# Mutating a minibinder against ribosomal protein bL9

The target was the large ribosomal subunit protein bL9 from Erwinia tasmaniensis.

Target sequence: MQVILLDKVANLGSLGDQVNVKAGYARNFLVPQGKAVPATKKNVEFFETRRAELEAKVADVLAAAHARAEKINALGTVTLASKSGDEGKLFGSIGTRDIADAVTAAGVEVAKSEVRLPNGVLRTTGEHEVDFQVHSEVFAKLTVNIVAEA

Starting binder sequence: SVERYRREIRELEAQIRVLEAKMKPINQVLDVLEAQQAAIKNSPDAKSPEGQAALDALEEKAEVLYKQNSVLYKQREAAKSRKEDVEQALDNAQ

The two are predicted to dock like this:
Amino acid sequence: MQVILLDKVANLGSLGDQVNVKAGYARNFLVPQGKAVPATKKNVEFFETRRAELEAKVADVLAAAHARAEKINALGTVTLASKSGDEGKLFGSIGTRDIADAVTAAGVEVAKSEVRLPNGVLRTTGEHEVDFQVHSEVFAKLTVNIVAEA
Amino acid sequence: SVERYRREIRELEAQIRVLEAKMKPINQVLDVLEAQQAAIKNSPDAKSPEGQAALDALEEKAEVLYKQNSVLYKQREAAKSRKEDVEQALDNAQ
């Protein structure tokens, strides 16, 4: 299946490229996420008449993502209080939503979906390095410090 | 409460199954449409006015189904994200 890319897609191409992909990949990833459209005559013509506008929009989105990543990095450390036991074990856990809410409260808007916890939820007090993916190619990092709640 | 969280998880799982069941026939029809397009593109009629009109009609049908599948995909992903939130709430309540 041939598609026109509406954004840069890693290992596939750049805005405006026509590439062959598996139909399931287009249907269930590229098209629903707005990263591509089927390379029909109508869509090819529409893309070519709108190329400069689409290129500017993609550049603006990427620039905004870089700016937001810089703000996250500049926070450095965000502190959350949570109920814990004697050995620093939390009674519950701190997940992606909790971290997104804490960073947003600290002044940088972050969605739950942008928080990366490859080892799952946090279950201990102390400092945890947390990665954020704010765009397909834009990442940020900060320390989440979980302290015991009295 | 624990019982409310467990019920909500079951409801979200049922919703996800319904959405996936709706997407399945759409993807099956899209597979057929793509096979028909490929057959025309590989035929002697590929560049004829009749062949081009047949391709245009198939592309138009496929576009409608791509839009429908994209709506269902977004709804399923929203339900999955909410299920994750409720699962964490359940974990914290135990």

Every structure and outcome here reflects how a prediction model saw the interface, and none was measured in a laboratory.

Mutant 1. Changing the binder's Asp31 to Asn and Asp56 to His decreased predicted affinity relative to the starting design, which remained the template, the best design so far. Asp31 had formed a salt bridge with target Arg27, and Asp56 another with target Lys41. Both mutations removed a negative charge facing a positive one, a likely cost, although the mutant could not be placed reliably on the target.

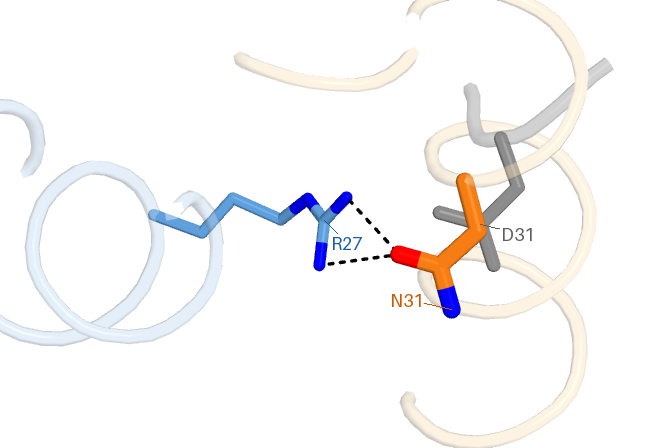
Binder Asp31 to Asn beside target Arg27, with the old side chain in gray, the new one in orange and the target residue in blue. Dashes in these pictures mark polar contacts in a single prediction; the text counts only contacts that most of the models share.

Mutant 2. With Asp31 to Leu and Ser70 to Asn, the design was expected to be a weaker binder, and its position on the target was uncertain. Leucine could not reproduce the salt bridge to target Arg27, while asparagine put a larger polar group where serine had rested against target Pro32. Either change could have been responsible.

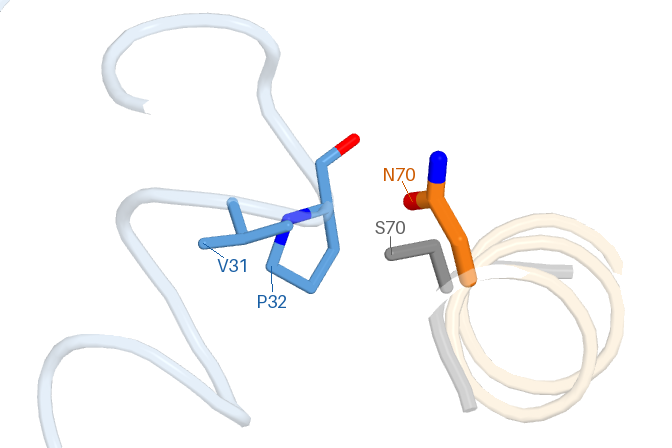
Binder Ser70 to Asn, with target Val31 and Pro32.

Mutant 3. Predicted affinity fell sharply with Asp85 to His and Gln88 to Ile, both in the binder's second helix. Asp85 had paired with target Arg97 and Lys112, and Gln88 had hydrogen-bonded to target Asp98. No dependable complex emerged, but a mostly neutral histidine and a nonpolar isoleucine would be poor partners for these charged residues.

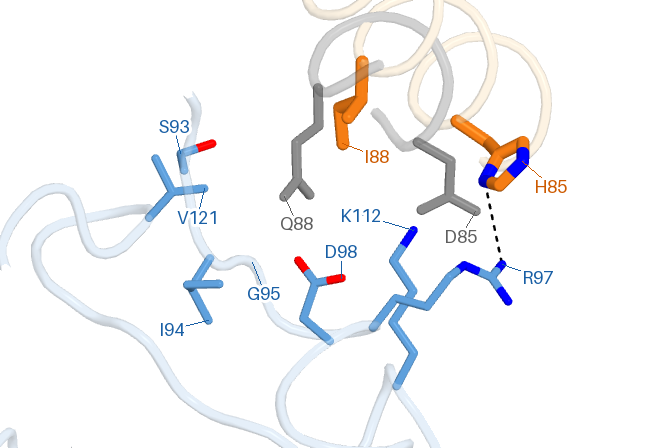
Binder Asp85 to His and Gln88 to Ile, near target Arg97, Asp98 and Lys112.

Mutant 4. The mutations Glu34 to Asp and Tyr66 to Arg lowered predicted affinity. Binder Glu34 had formed a salt bridge with target Arg27, and Tyr66 had lain against target Met1, Arg27 and Pro38. The shorter acid may have struggled to reach its partner, or the new arginine may have repelled the target's, but the modelled arrangement was too uncertain to tell.

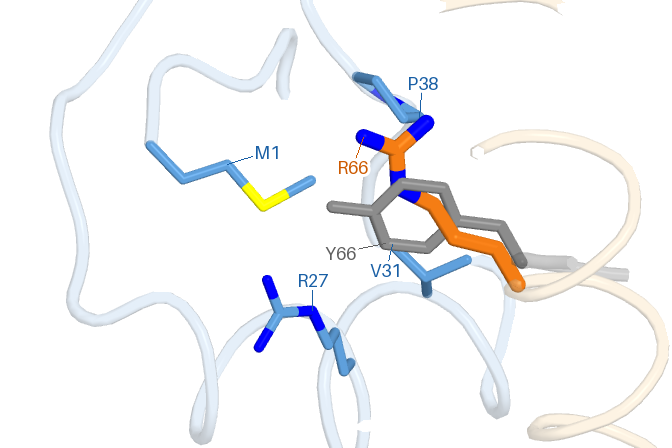
Binder Tyr66 to Arg among target Met1, Arg27, Val31 and Pro38.

Mutant 5. The design carrying Asn27 to Asp and Asp56 to Glu was expected to be a stronger binder and became the template. Binder Asn27 had only grazed target Arg27 and Asn28, whereas Asp27 hydrogen-bonded to that arginine through its own backbone. Glu56 gave up the salt bridge to target Lys41, suggesting that this pair was dispensable. Elsewhere, binder Tyr73 gained packing against target Gln33, and binder Asn69 lost its bond to target Asn28. Extra negative charge near the arginine plausibly helped, though neither mutation was tested alone.

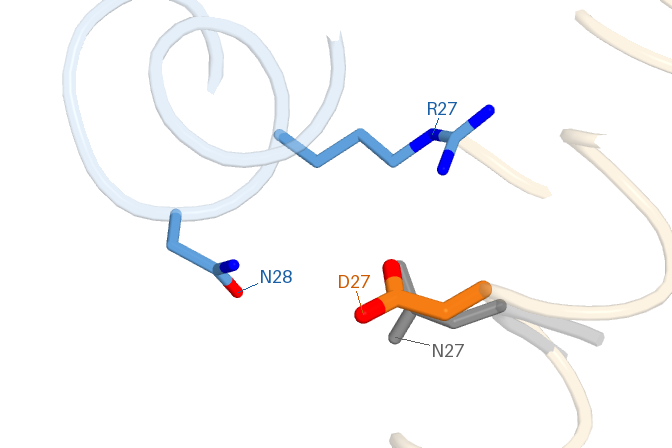
Binder Asn27 to Asp, with target Arg27 and Asn28.

Mutant 6. A large decrease in predicted affinity followed Glu34 to Met and Gln94 to Ser, and the binding geometry became unreliable. Binder Glu34 had touched target Met1 and paired with target Arg27, while Gln94, at the chain's end, had merely brushed target Phe91. Losing the salt bridge seemed the likelier cause, but the two effects were not separated.

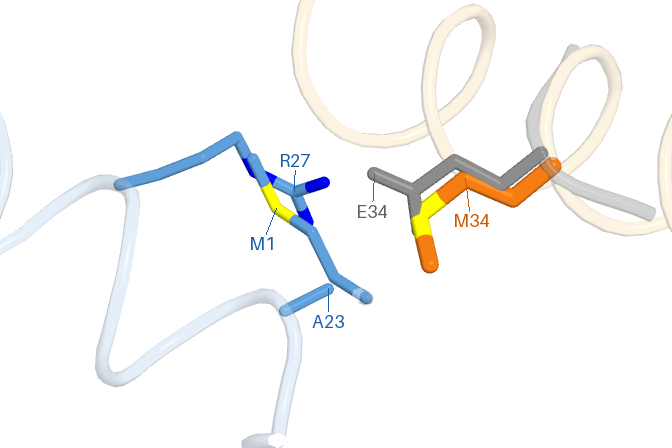
Binder Glu34 to Met near target Met1, Ala23 and Arg27.

Mutant 7. Leu30 to Met with Glu63 to Asp left predicted affinity about the same, so the template was kept. Methionine still lay against target Arg27, though without leucine's backbone hydrogen bond, and the shorter Asp63 no longer reached target Lys42. Binder Asp85 gained packing against target Lys112 while other contacts slipped. Contacts could evidently disappear without an obvious net penalty.

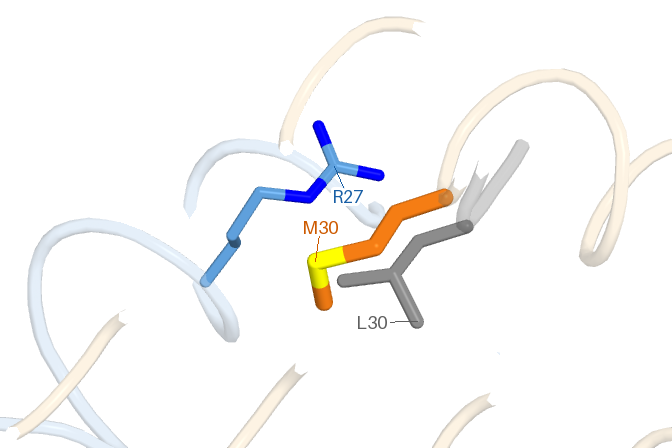
Binder Leu30 to Met beside target Arg27.

Mutant 8. The single mutation Asp27 to Gln was expected to give a much weaker binder. Asp27 had bonded to target Arg27 through its backbone, which glutamine also has, so that contact alone did not explain the result, and the mutant gave no trustworthy structure to inspect. The position may prefer a short side chain, especially a negative one.

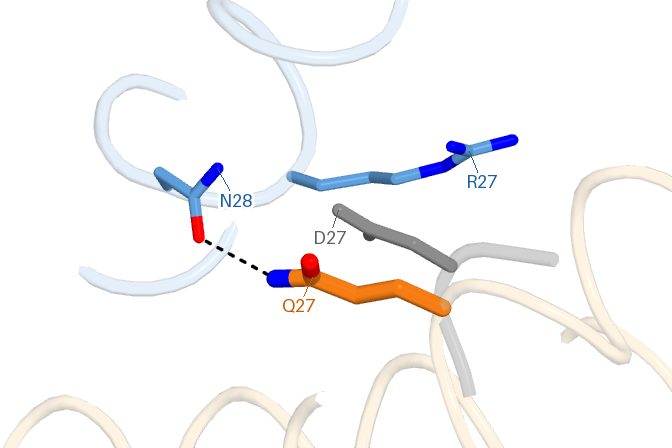
Binder Asp27 to Gln, with target Arg27 and Asn28.

Mutant 9. Ser70 to Asp greatly decreased predicted affinity and left the binder without a well-defined placement. The small serine had sat against target Pro32. A carboxylate is costly to strip of water and would get no compensating bond from a proline ring, which probably made it a poor fit.

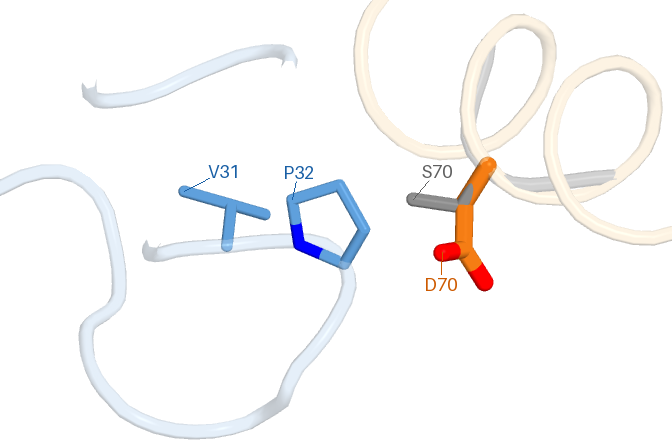
Binder Ser70 to Asp near target Val31 and Pro32.

Mutant 10. Predicted affinity decreased with Asn92 to Leu. The binder's asparagine had hydrogen-bonded to the backbone of target Ser93, whereas leucine only skimmed target Gly92 and Ser93. Binder Asp27, Glu34 and Tyr73 also lost contacts. This target loop appeared to want a polar partner more than a hydrophobic one of similar size.

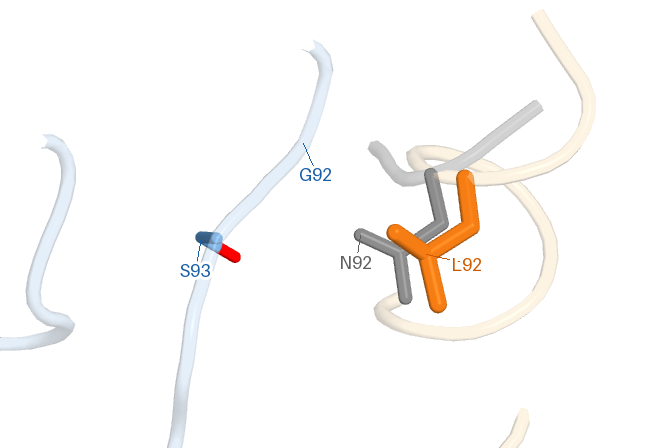
Binder Asn92 to Leu beside target Gly92 and Ser93.

Mutant 11. Combining Glu59 to Asp with Tyr66 to Arg was expected to make a far weaker binder. Glu59 had rested on target Thr40, and Tyr66 on target Met1, Arg27, Val31 and Pro38. As in mutant 4, no convincing complex formed. Their shared arginine pointed to repulsion from target Arg27, although each time an acid had also been shortened.

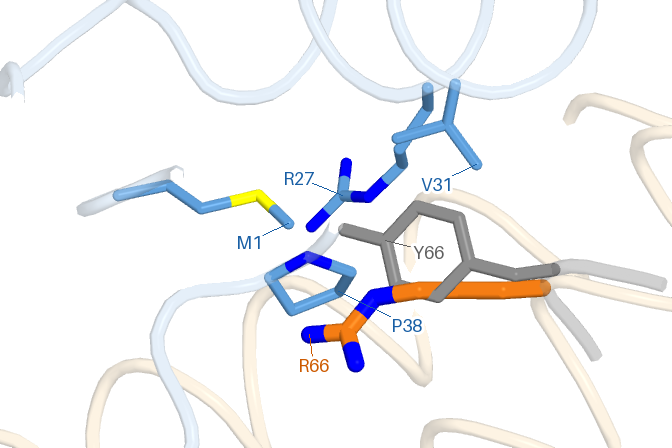
Binder Tyr66 to Arg, with target Met1, Arg27, Val31 and Pro38.

Mutant 12. Tyr66 to Gln increased predicted affinity and was carried into the new template. Glutamine surrendered the ring's contacts with target Met1 and Pro38, but stayed against target Arg27 and Val31 and added a hydrogen bond to the arginine's backbone. Binder Asp27 and Asn69 both gained hydrogen bonds to target Asn28. A slimmer, neutral amide apparently suited this site by satisfying the target backbone and letting neighboring polar groups engage.

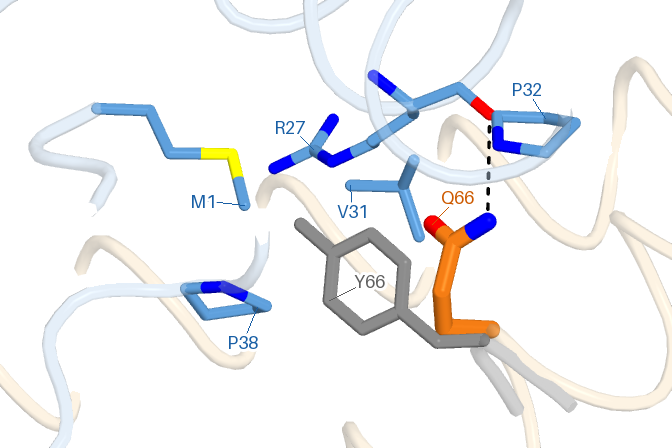
Binder Tyr66 to Gln among target Met1, Arg27, Val31, Pro32 and Pro38.

Mutant 13. With Tyr73 to Met, a weaker binder was expected. Methionine preserved packing against target Asn28 and Pro32 but lost both the packing and the hydrogen bond with target Gln33. Binder Asp27 and Asn69 lost hydrogen bonds too. Tyrosine's reach and hydroxyl probably helped to seat this region in the template.

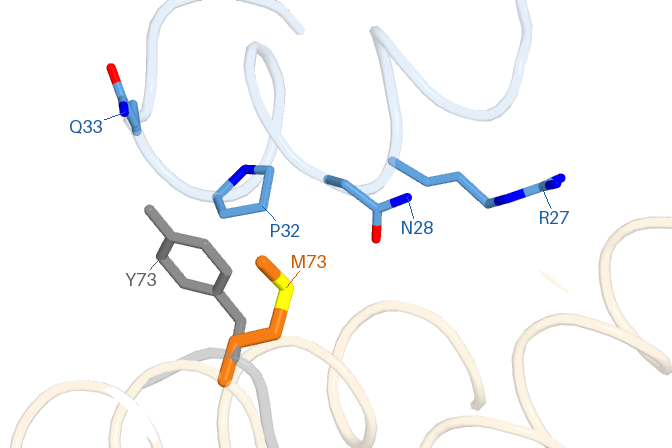
Binder Tyr73 to Met near target Asn28, Pro32 and Gln33.

Mutant 14. Lys61 to Gln together with Ser70 to Thr reduced predicted affinity. Binder position 61 made no lasting target contact in either form, and threonine touched target Pro32 as serine had. The visible losses lay elsewhere, in the backbone bond from binder Asp27 to target Arg27 and the packing of binder Tyr73 against target Gln33.

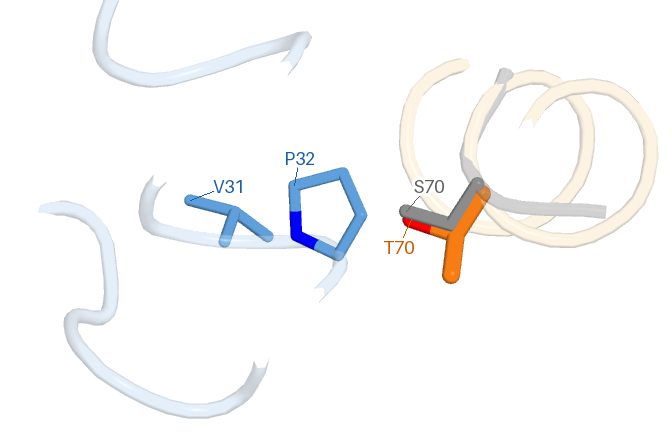
Binder Ser70 to Thr beside target Val31 and Pro32.

Mutant 15. Lys61 to Gln alone also decreased predicted affinity, so the previous loss could not be pinned on threonine. Binder Asn69 lost its bond to the backbone of target Arg27, and Tyr73 again lost packing against target Gln33. Position 61 still had no persistent partner on the target, leaving its influence unexplained.

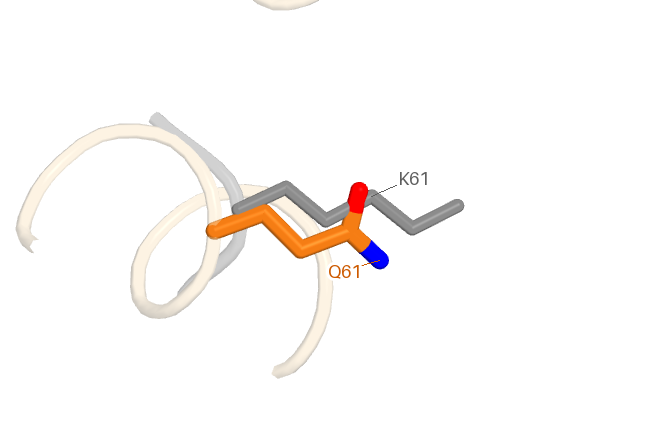
Binder Lys61 to Gln, with no target residue close enough to draw.

Mutant 16. Tyr73 to Thr, Glu84 to Tyr and Gln88 to His together left predicted affinity essentially unchanged and were not adopted. Thr73 kept contact with target Asn28 and Pro32 but not Gln33. Tyr84 traded a salt bridge with target Lys112 for a glancing touch on target Thr96. His88 lost the bond to target Asp98, but kept one to the backbone of target Ser93 and added one to its side chain. That gain may have offset the losses, which extended to binder Asp27 and Glu34.

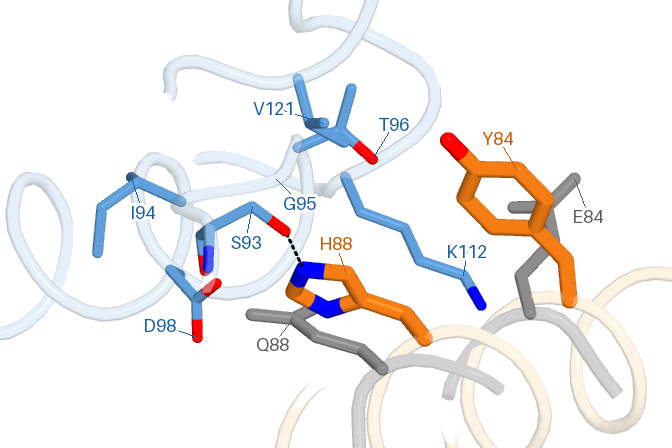
Binder Gln88 to His and Glu84 to Tyr, near target Ser93, Thr96, Asp98 and Lys112.

Mutant 17. For Leu30 to Tyr with Glu63 to Ala, predicted affinity dropped steeply. Tyr30 still leaned on target Arg27, but that arginine lost its bonds to the binder backbone at positions 27 and 30 and its salt bridge with binder Glu34. Ala63 could not pair with target Lys42. Mutant 7 had tolerated similar losses while retaining the Glu34 bridge, so disruption of that bridge by the bulky ring was a plausible, unproven cause.

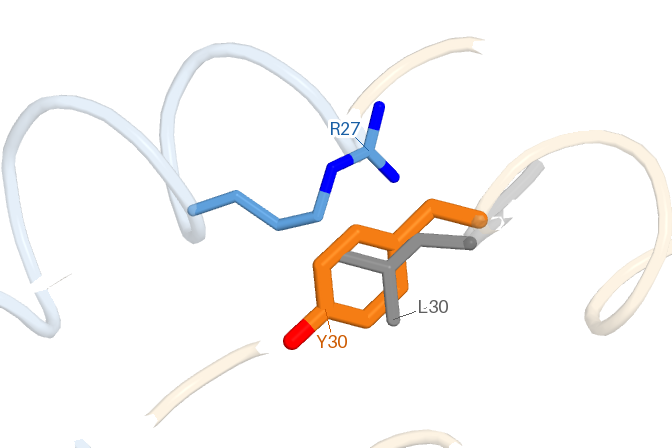
Binder Leu30 to Tyr beside target Arg27.

Mutant 18. The design with Arg4 to Glu, Pro25 to Ala and Gln28 to Lys was expected to be a stronger binder and replaced the template. None of these binder positions held a consistent target contact before or after, and binder Glu34 lost its packing against target Met1, so contacts did not explain the gain. Removing a proline may have steadied the first helix, but no mutant isolated that change.

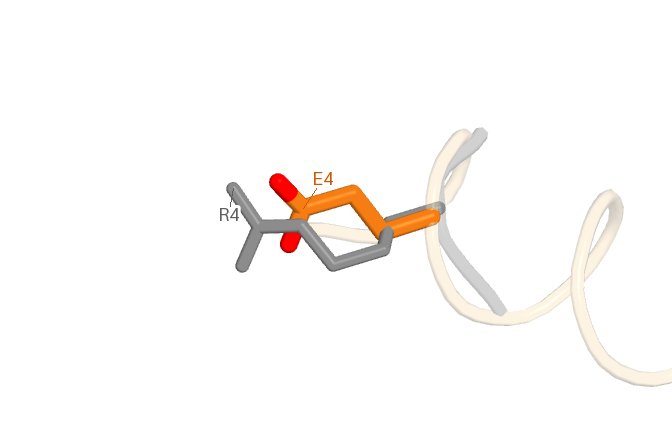
Binder Arg4 to Glu, with no target residue near enough to show.

That last mutant was the best design overall and was expected to be a much stronger binder than the start. It carried Arg4 to Glu, Pro25 to Ala, Asn27 to Asp, Gln28 to Lys, Asp56 to Glu and Tyr66 to Gln, and its interface was modelled with confidence.

Final binder sequence: SVEEYRREIRELEAQIRVLEAKMKAIDKVLDVLEAQQAAIKNSPDAKSPEGQAALEALEEKAEVLQKQNSVLYKQREAAKSRKEDVEQALDNAQ

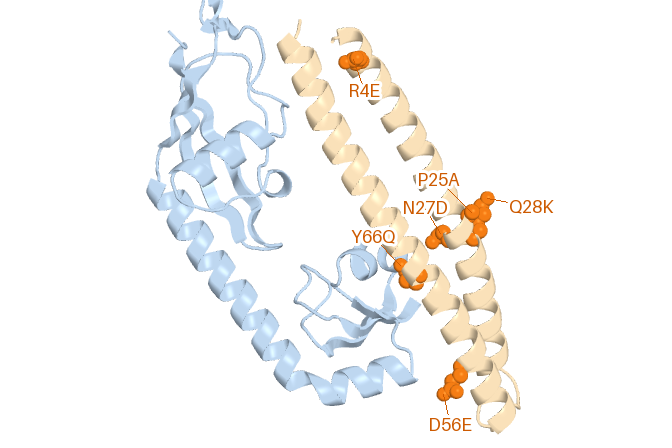
The whole final complex, with the target in pale blue, the binder in pale orange and the side chains that differ from the start as orange spheres.

The predictions favored a binder that surrounded target Arg27 with acids at positions 27, 31 and 34 and a nonaromatic hydrophobic residue, leucine or perhaps methionine, at 30. Neutral amides at binder positions 66 and 69 bonded to that arginine's backbone, while a small Ser70 and the longer Tyr73 covered target Pro32 and Gln33. At the other patch, the favored design set Glu84, Asp85 and Asp91 against the basic target residues Lys112, Arg97 and Arg123, with hydrogen-bonding side chains at 88 and 92 for the loop around target Ser93. Several of these preferences rested only on modelled contacts or combined mutations.

The clearest things to avoid in the binder, each predicted to weaken binding on its own, were glutamine at 27 or 61, aspartate at 70, methionine at 73 and leucine at 92. Combined mutations also argued against arginine at 66, a bulky ring at 30, and removing the negative charge at 31, 34 or 85.